# Nanobody substitutions against AF_1724

The target was the uncharacterized protein AF_1724 from Archaeoglobus fulgidus.

Target sequence: MEEKFRNCILGLAVGDALGMPVEGLSIENIRQLYGEVRDFLPSPYGDLNAGEWTDDTEQMVVLAESILETVYFDPENFAERLKRWFLETNSRRIGPSSTKAISNLMRGVHWTRAGVFSDTCGAAMRVAPIGLVYHFSLNLVERYAEISARVTHTGTAAIGGAVAVAVAIACNVLDFSDEEMLEEVLRRVEAYDNLLAEKIRYANEISDRDVEYAVEKLGNSISSLDVVPMAFYSYFAGKDFEESLIKAVNAGGDADSIAAICGAIKGAKGFAIPERWLEGLKDREFLEELATKLYELHMRIVKLT

Starting nanobody, numbered sequentially: QVQLVESGGGLVQAGGSLRLSCAASGSIFSIDAMGWYRQAPGKQRELVAAITSKGSTYYGDFVKGRFTISRGNAKNTVYLQMNSLSVEDTAVYYCAAKYTEYWGREYDYWGQGTQVTVSS

The two are predicted to dock like this:
């Protein structure tokens, strides 16, 4: 169980760092510039070195530290920590929906009203700690994922995307089969956004097709309607962690979010992360310690119930 | 568009106090937050203190209650009162303002910085 927590957190950061250099590129642009991305690369803009991650991993850390402090998810604490993070971060890759929502919070708008009507994937990309800590109750995972999304996003696909990712992680920690996990995900997501549920189902159905076909059918934009289904496609299409992450990164578009989410879900299943990626990952020891703290929190909660 | 002018830096003995001022000028409709960041040689720039447009305050962990940020009543001005200064506080202190437009694009405005040097 602790290994699944570790591989989920590290897998998210690995996916983020792998996708970072090709964010915004088409599949054809990636082929022309790199052929196939298989390892960490520096940013073409000079802002990040190979193995460095972005706001995806940073916001995941913010959520993790929030629940480590409060034990149960407290949206007021999370909102407060997002404001602090926004003021402290050196990152310049913060999505516009998250930026606007945090700006609202800084202007005194309560977290119940600060979220923006948007379907971008910022809520789904950070949600992993909820799926890990609260996996003993899929209903609690769903409720906390929904509330955590609403702090910044009110779009139904954004909320449904966060639920999908958190539930998939929880199911994988519980050793559900891929079929059982998908059934739980779809049953819950349907209540938020039916198109998202249909696209996640289709992602599984086309898992034997190549990445170019999947991007044509599912999309690769920053929308949760694209990112979340593409992450599920990549999860199903790869035989191991490495194959899934290579497919996710080479999808292009919002590649860092697709790969971060795929890495989290694949890591939660217990797939081993290639050592060459762990060796190159910035702040690996910090992320390992964070995963251990989340596991210890989970164990403490289970003992009390 | 937004110009930030810092003042109040200088040389002080350990245990002493300084007060930094920053005045914002230019076309400002609303600012999400104003604050102070510092950078010592060979280190990354780090948050010292920030105050949001609603008046909430945030401090870097190293501050440990020694510094206080405040906003001027009639001005787009923030102050940083720095007490119990130590050699580790030696750095260039930058005033900053964060603004997010309606569509979510962020802007960071920075002053030129003011040197604070704490002698033992």
């Amino acid at each position: 169980m602790e290994e699944k927590f570790r591989n989920c957190i590290l897998g998210l950061a690995v996916g983020d760092a792998l996708g970072m250099p090709v964010e915004g590129l088409s599949i054809e642009n990636i082929r022309q510039l790199y052929g196939e991305v298989r390892d960490f690369l520096p940013s073409p803009y000079g802002d990040l070195n190979a193995g460095e991650w972005t706001d995806d991993t940073e916001q995941m850390v913010v959520l993790a530290e929030s629940i480590l402090e409060t034990v149960y998810f407290d949206p007021e604490n999370f909102a407060e920590r997002l404001k602090r993070w926004f003021l402290e971060t050196n990152s310049r890759r913060i999505g516009p929906s998250s930026t606007k929502a945090i700006s609202n919070l800084m202007r005194g708008v309560h977290w119940t009203r600060a979220g923006v009507f948007s379907d971008t994937c910022g809520a789904a990309m950070r949600v992993a700690p909820i799926g890990l800590v609260y996996h003993f109750s899929l209903n609690l995972v769903e409720r906390y994922a929904e509330i955590s999304a609403r702090v910044t996003h009110t779009g139904t696909a954004a909320i449904g995307g966060a639920v999908a990712v958190a539930v998939a992680i929880a199911c994988n920690v519980l050793d559900f089969s891929d079929e059982e996990m998908l059934e739980e995900v779809l049953r819950r997501v349907e209540a938020y956004d039916n198109l998202l549920a249909e696209k996640i189902r289709y992602a599984n159905e086309i898992s034997d097709r190549d990445v170019e076909y999947a991007v044509e059918k599912l999309g690769n934009s920053i929308s949760s309607l694209d990112v979340v289904p593409m992450a599920f496609y990549s999860y199903f299409a790869g035989k191991d962690f490495e194959e899934s992450l290579i497919k996710a990164v080479n999808a292009g578009g919002d590649a860092d979010s697709i790969a971060a989410i795929c890495g989290a879900i694949k890591g939660a299943k217990g797939f081993a992360i290639p050592e060459r990626w762990l060796e190159g990952l910035k702040d690996r020891e910090f992320l390992e310690e964070l995963a251990t703290k989340l596991y210890e929190l989970h164990m403490r909660i289970v003992k009390l119930t | 568009q937004v110009q930030l002018v810092e003042s109040g830096g200088g040389l002080v003995q350990a245990g002493g106090s300084l007060r930094l001022s920053c005045a914002a000028s230019g076309s400002i409709f609303s600012i999400d937050a104003m604050g102070w960041y510092r950078q010592a040689p060979g280190k990354q720039r780090e948050l010292v203190a920030a105050i949001t447009s609603k008046g909430s305050t945030y401090y870097g962990d190293f501050v440990k209650g020694r510094f206080t940020i405040s906003r001027g009543n009639a001005k787009n001005t923030v102050y940083l009162q720095m007490n119990s200064l130590s050699v580790e506080d030696t750095a260039v202190y930058y005033c900053a303002a964060k603004y997010t437009e309606y569509w979510g694009r962020e802007y960071d405005y920075w002053g030129q910085g003011t040197q604070v040097t704490v002698s033992s």

All structures and effects were derived from computation, and none was measured experimentally.

## Ala50Trp/Ser53Gln/Asp108Tyr

The starting design, the first incumbent, had no reliable pose, so the contacts of these CDR2 and CDR3 residues were unknown. The mutant scored below it. It could not be placed reliably either, leaving the result unexplained.

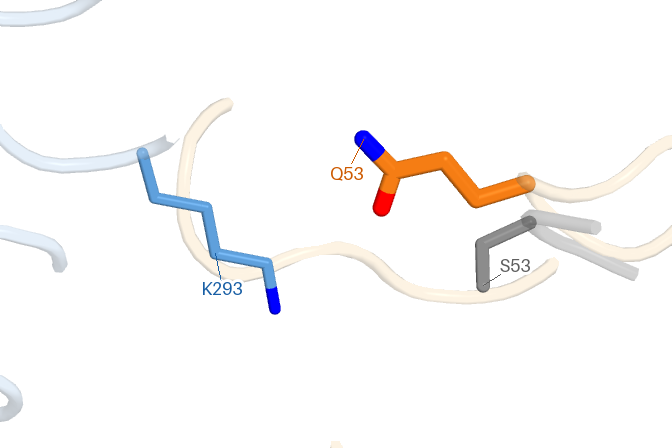
Ser53Gln with target Lys293, the old binder overlaid on the new pose (old side chain gray, new orange, target residues blue). Dashes in these pictures mark polar contacts in a single prediction; the text follows the consensus of the predictions, so the two can differ.

## Tyr58Asn/Tyr109His

Two tyrosines with unknown contacts, in CDR2 and CDR3, became smaller polar residues. This mutant was predicted to bind worse than the start. Its pose was also too uncertain to interpret.

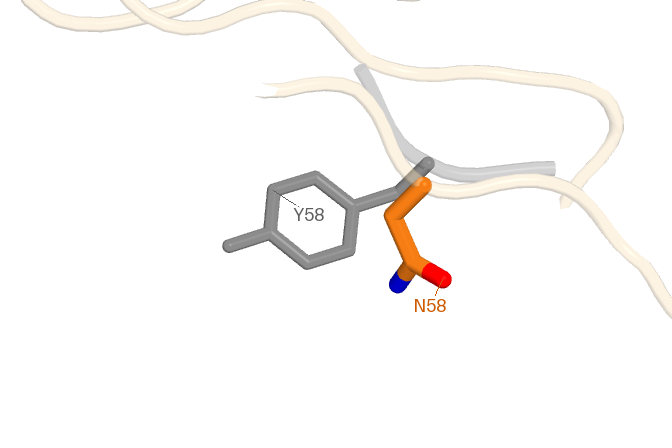
Tyr58Asn, the old binder overlaid on the new pose, with no target residue near enough to draw.

## Ile28Phe/Glu101Asp/Glu106Thr

CDR1 gained an aromatic ring and two CDR3 glutamates were shortened, all without known prior contacts. Slightly superior by the score, the mutant became the incumbent.

A credible pose emerged: Thr106 lay against target Phe86, Asp101 grazed target Lys100, and Phe28 had no consistent partner. Removing a charge beside the target's ring may have helped, but that substitution was not isolated.

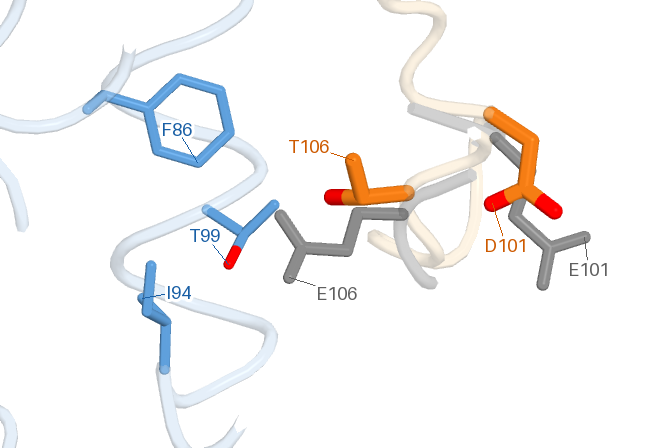
Glu106Thr and Glu101Asp with target Phe86, Ile94 and Thr99.

## Thr52His/Ser53Glu/Tyr58Gln/Lys98Trp

In the incumbent, Thr52 rested on target Met106, Ser53 brushed target Met106 and Arg107, and Lys98 leaned on target Phe86. Tyr58 hydrogen-bonded to target Glu80 and Lys83 and also contacted Arg84 and Leu87.

The mutant was inferior by the score. It lost the defined pose, perhaps because glutamine could not replace tyrosine's broad ring, or because the larger side chains crowded the target helices.

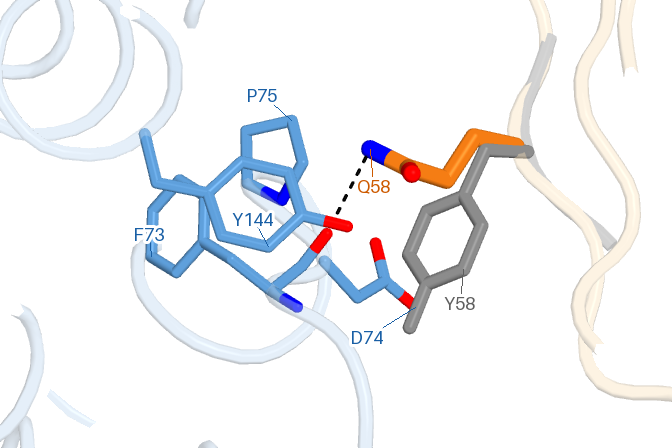
Tyr58Gln with target Phe73, Asp74, Pro75 and Tyr144, the old binder overlaid on the new pose.

## Phe28Ile/Ser30Arg/Lys54Gly/Gly104Asp

Binder Phe28 had no regular partner, Ser30 hydrogen-bonded to target Arg107, and Lys54 lay against target Arg107 and Gly108. Gly104 skimmed target Pro96, Thr99 and Lys100. The mutant scored far above the incumbent and replaced it.

Gly54 formed a backbone-to-backbone hydrogen bond with target Met106, and Asp104 settled against target Lys100, while Ile28 stayed unengaged. Removing the lysine plausibly let CDR2 approach more closely. The combination gained even though Arg30 pressed against the like-charged target Arg107 and binder Asp108 lost its salt bridge to target Arg92.

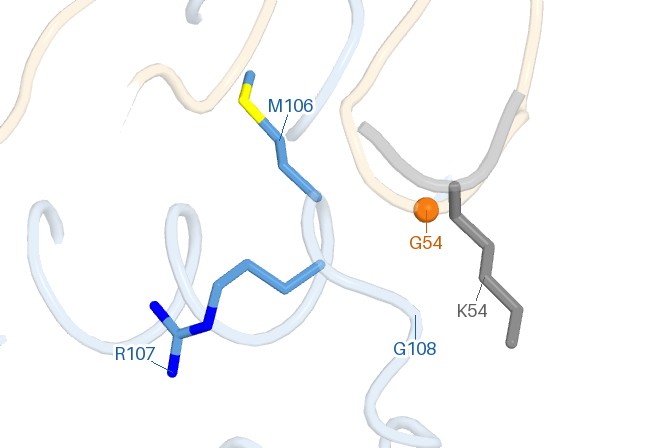
Lys54Gly with target Met106, Arg107 and Gly108.

## Asp32Tyr/Ala33Phe/Asp104Glu/Thr106Trp

Binder Asp32 had hydrogen-bonded to target Ser103 and contacted Met106, while Asp104 met target Lys100. Ala33 lightly touched target Leu87 and Met106, and Thr106 grazed target Phe86 and Thr99.

Predicted binding was far worse. No dependable pose remained, suggesting that three added aromatic side chains were more than this interface could accommodate.

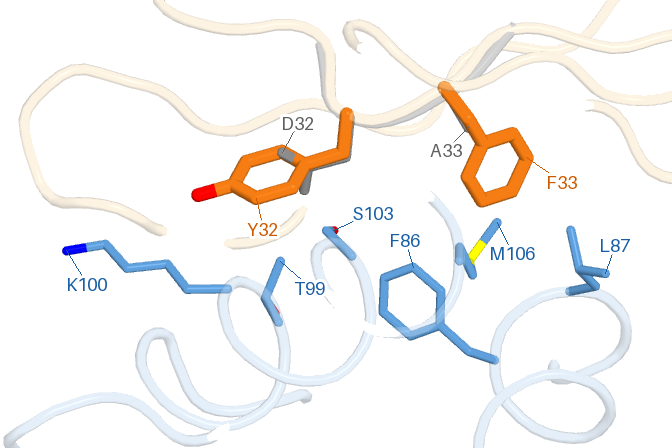
Asp32Tyr and Ala33Phe with target Phe86, Leu87, Thr99, Lys100, Ser103 and Met106, the old binder overlaid on the new pose.

## Ala33Ser/Gly54Glu/Lys98Tyr/Asp104Leu

Ala33 had brushed target Leu87 and Met106, Gly54 bonded to the target backbone, and Asp104 touched target Lys100. Lys98 lay across target Phe86 and Leu87, hydrogen-bonding to the former's backbone.

This mutant scored far below the incumbent, and its placement was uncertain. A side chain at binder position 54 may have obstructed the close backbone approach, though the other substitutions could also be responsible.

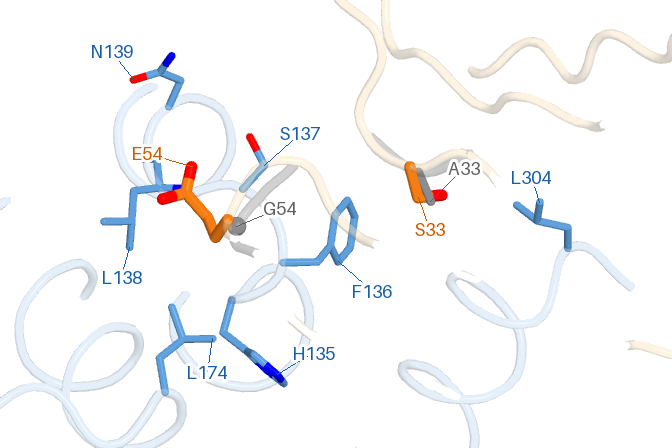
Gly54Glu and Ala33Ser with target residues including His135, Phe136 and Leu138, the old binder overlaid on the new pose.

## Arg30Ser/Asp32Arg/Asp104Gly

The outgoing Arg30 sat against target Arg107, Asp32 against target Ser103 and Met106, and Asp104 against target Lys100. By the score, the mutant was far inferior. It had no trustworthy pose, possibly because Arg32 disrupted the hydrogen bond to target Ser103 and brought a bulky positive group to a basic helix.

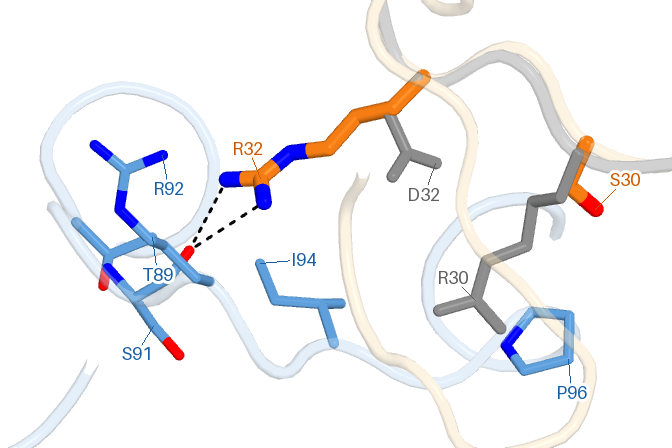
Asp32Arg and Arg30Ser with target Thr89, Ser91, Arg92, Ile94 and Pro96, the old binder overlaid on the new pose.

## Arg30Glu/Ser56Asp/Tyr102Ser/Trp103Gly/Thr106Leu

Arg30 still faced target Arg107. Ser56 only grazed target Glu80 and Lys83, as Thr106 did target Phe86 and Thr99, and binder Tyr102 and Trp103 had no lasting contacts. The mutant was predicted to bind far better and became the incumbent.

Glu30 formed a salt bridge with target Arg107, and Asp56 formed another with target Lys83, despite the nearby target Glu80. Leu106 rested on target Phe86. Better charge pairing was a likely contributor, although the five substitutions were not separated.

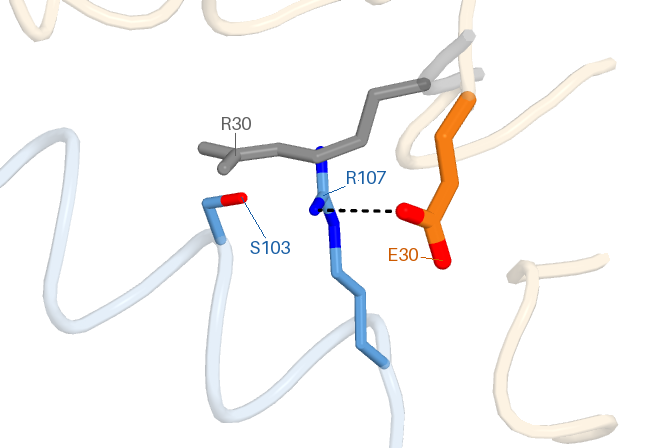
Arg30Glu with target Ser103 and Arg107.

## Leu106Tyr

The leucine resting on target Phe86 became tyrosine. The mutant scored about level with the incumbent, which was retained. Tyr106 kept that contact while binder Lys98 lost its own with the same ring, so the larger side chain apparently brought no net benefit.

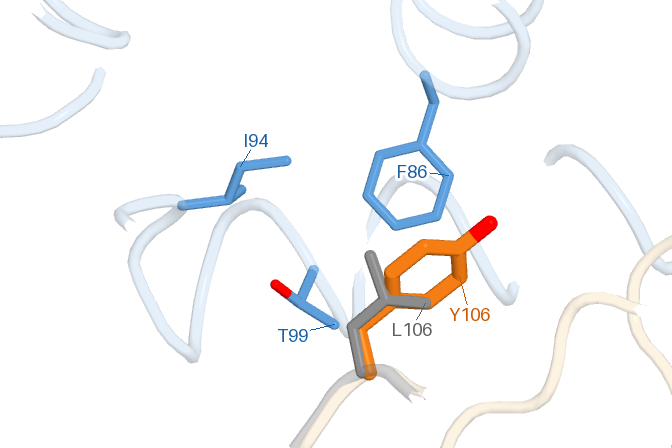
Leu106Tyr with target Phe86, Ile94 and Thr99.

## Gly103Tyr/Leu106Tyr/Tyr107Thr

The same substitution beside target Phe86 was combined with two at CDR3 positions lacking persistent contacts. Predicted binding was essentially unchanged, and the incumbent stayed.

Tyr106 reached target Phe86 and Thr99, and Asp108 regained its salt bridge to target Arg92. However, Lys98 left target Phe86 and Asp104 left target Pro96, so gains and losses may have cancelled.

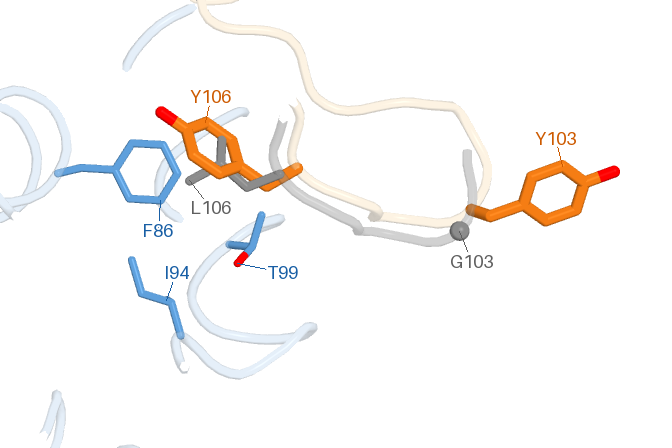
Leu106Tyr and Gly103Tyr with target Phe86, Ile94 and Thr99.

## Asp104Gly/Leu106Tyr

Asp104 had contacted target Pro96 and Lys100, and Leu106 lay on target Phe86. This pair was superior by the score and was carried forward.

Tyr106 now nestled among target Phe86, Arg92, Ile94 and Thr99 and hydrogen-bonded to the backbone of target Ser91 and Arg93. Gly104 only skimmed the surface. Because Leu106Tyr alone had made little difference, glycine probably gave CDR3 the room or flexibility to seat the tyrosine. Its earlier appearance in a far inferior mutant had been without Tyr106 and alongside two CDR1 substitutions.

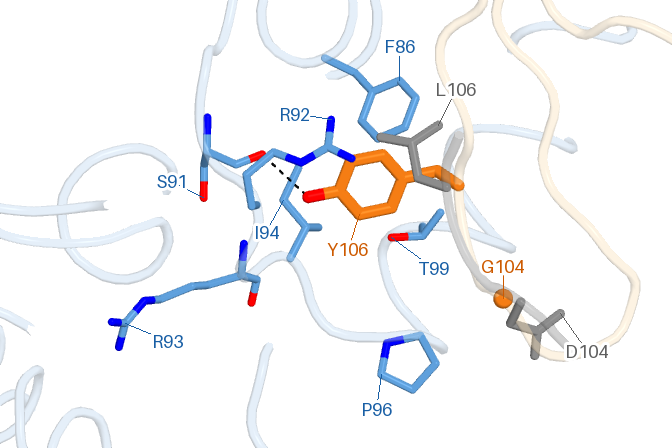
Leu106Tyr and Asp104Gly with target Phe86, Ser91, Arg92, Arg93, Ile94, Pro96 and Thr99.

## Gly103Tyr/Tyr107Thr

Gly103 had brushed target Pro96, while binder Tyr107 had no stable partner. The mutant scored slightly below the incumbent. Contacts at both positions stayed the same and did not explain the small decline.

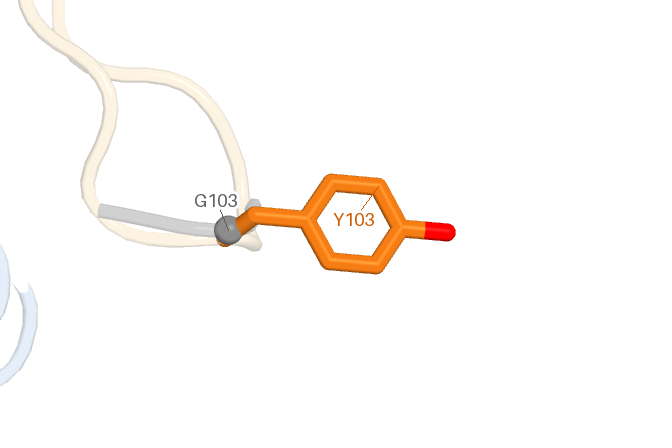
Gly103Tyr, with no target residue near enough to draw.

## Asp32His/Tyr58Leu/Lys98Trp

Asp32 had hydrogen-bonded to target Ser103 and paired with target Arg107. Tyr58 hydrogen-bonded to target Glu80 and Lys83 and lay against Arg84 and Leu87, while Lys98 covered target Phe86 and Leu87. The mutant was predicted to bind worse.

His32 touched target Ser103 and Arg107 without either polar bond, Leu58 retained only target Arg84, and Trp98 kept the lysine's partners. Tyr106 gained some contact, but other losses included binder Asp61's salt bridge to target Arg84. The thinner polar network probably accounted for the decline.

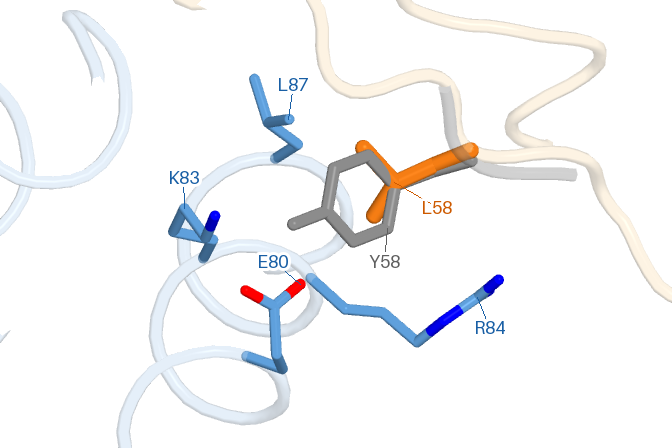
Tyr58Leu with target Glu80, Lys83, Arg84 and Leu87.

## Ser30Glu/Lys54Gly/Ser56Asp/Glu101Asp/Tyr102Ser/Trp103Gly/Glu106Tyr

The best design overall was the incumbent produced by Asp104Gly/Leu106Tyr, which carried these net substitutions. It scored far above the start and had a confidently modelled interface.

Final sequence: QVQLVESGGGLVQAGGSLRLSCAASGSIFEIDAMGWYRQAPGKQRELVAAITSGGDTYYGDFVKGRFTISRGNAKNTVYLQMNSLSVEDTAVYYCAAKYTDSGGRYYDYWGQGTQVTVSS

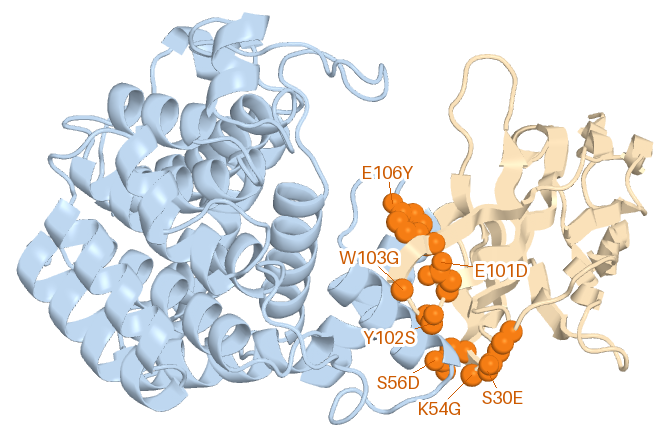
The final complex, target pale blue and binder pale orange, with side chains that differ from the start as orange spheres.

The predictions favored acidic binder residues facing the target's basic ones: Glu30 and Asp32 at target Arg107, Asp56 at target Lys83, Asp61 at target Arg84, and Asp108 at target Arg92. They also favored two tyrosines combining ring packing with hydrogen bonds, Tyr58 along the target's Glu80 to Leu87 helix and Tyr106 between target Phe86 and the adjoining loop. Binder Lys98 covered target Phe86 and Leu87. Glycine suited binder position 54, where the backbones met, and position 104 when paired with Tyr106.

Combinations that replaced binder Asp32, Tyr58 or Lys98 were consistently disfavored, although none of those substitutions was tested alone. Added bulk around binder positions 32 and 33 appeared best avoided, and mutants with tyrosine at 103 offered no predicted advantage.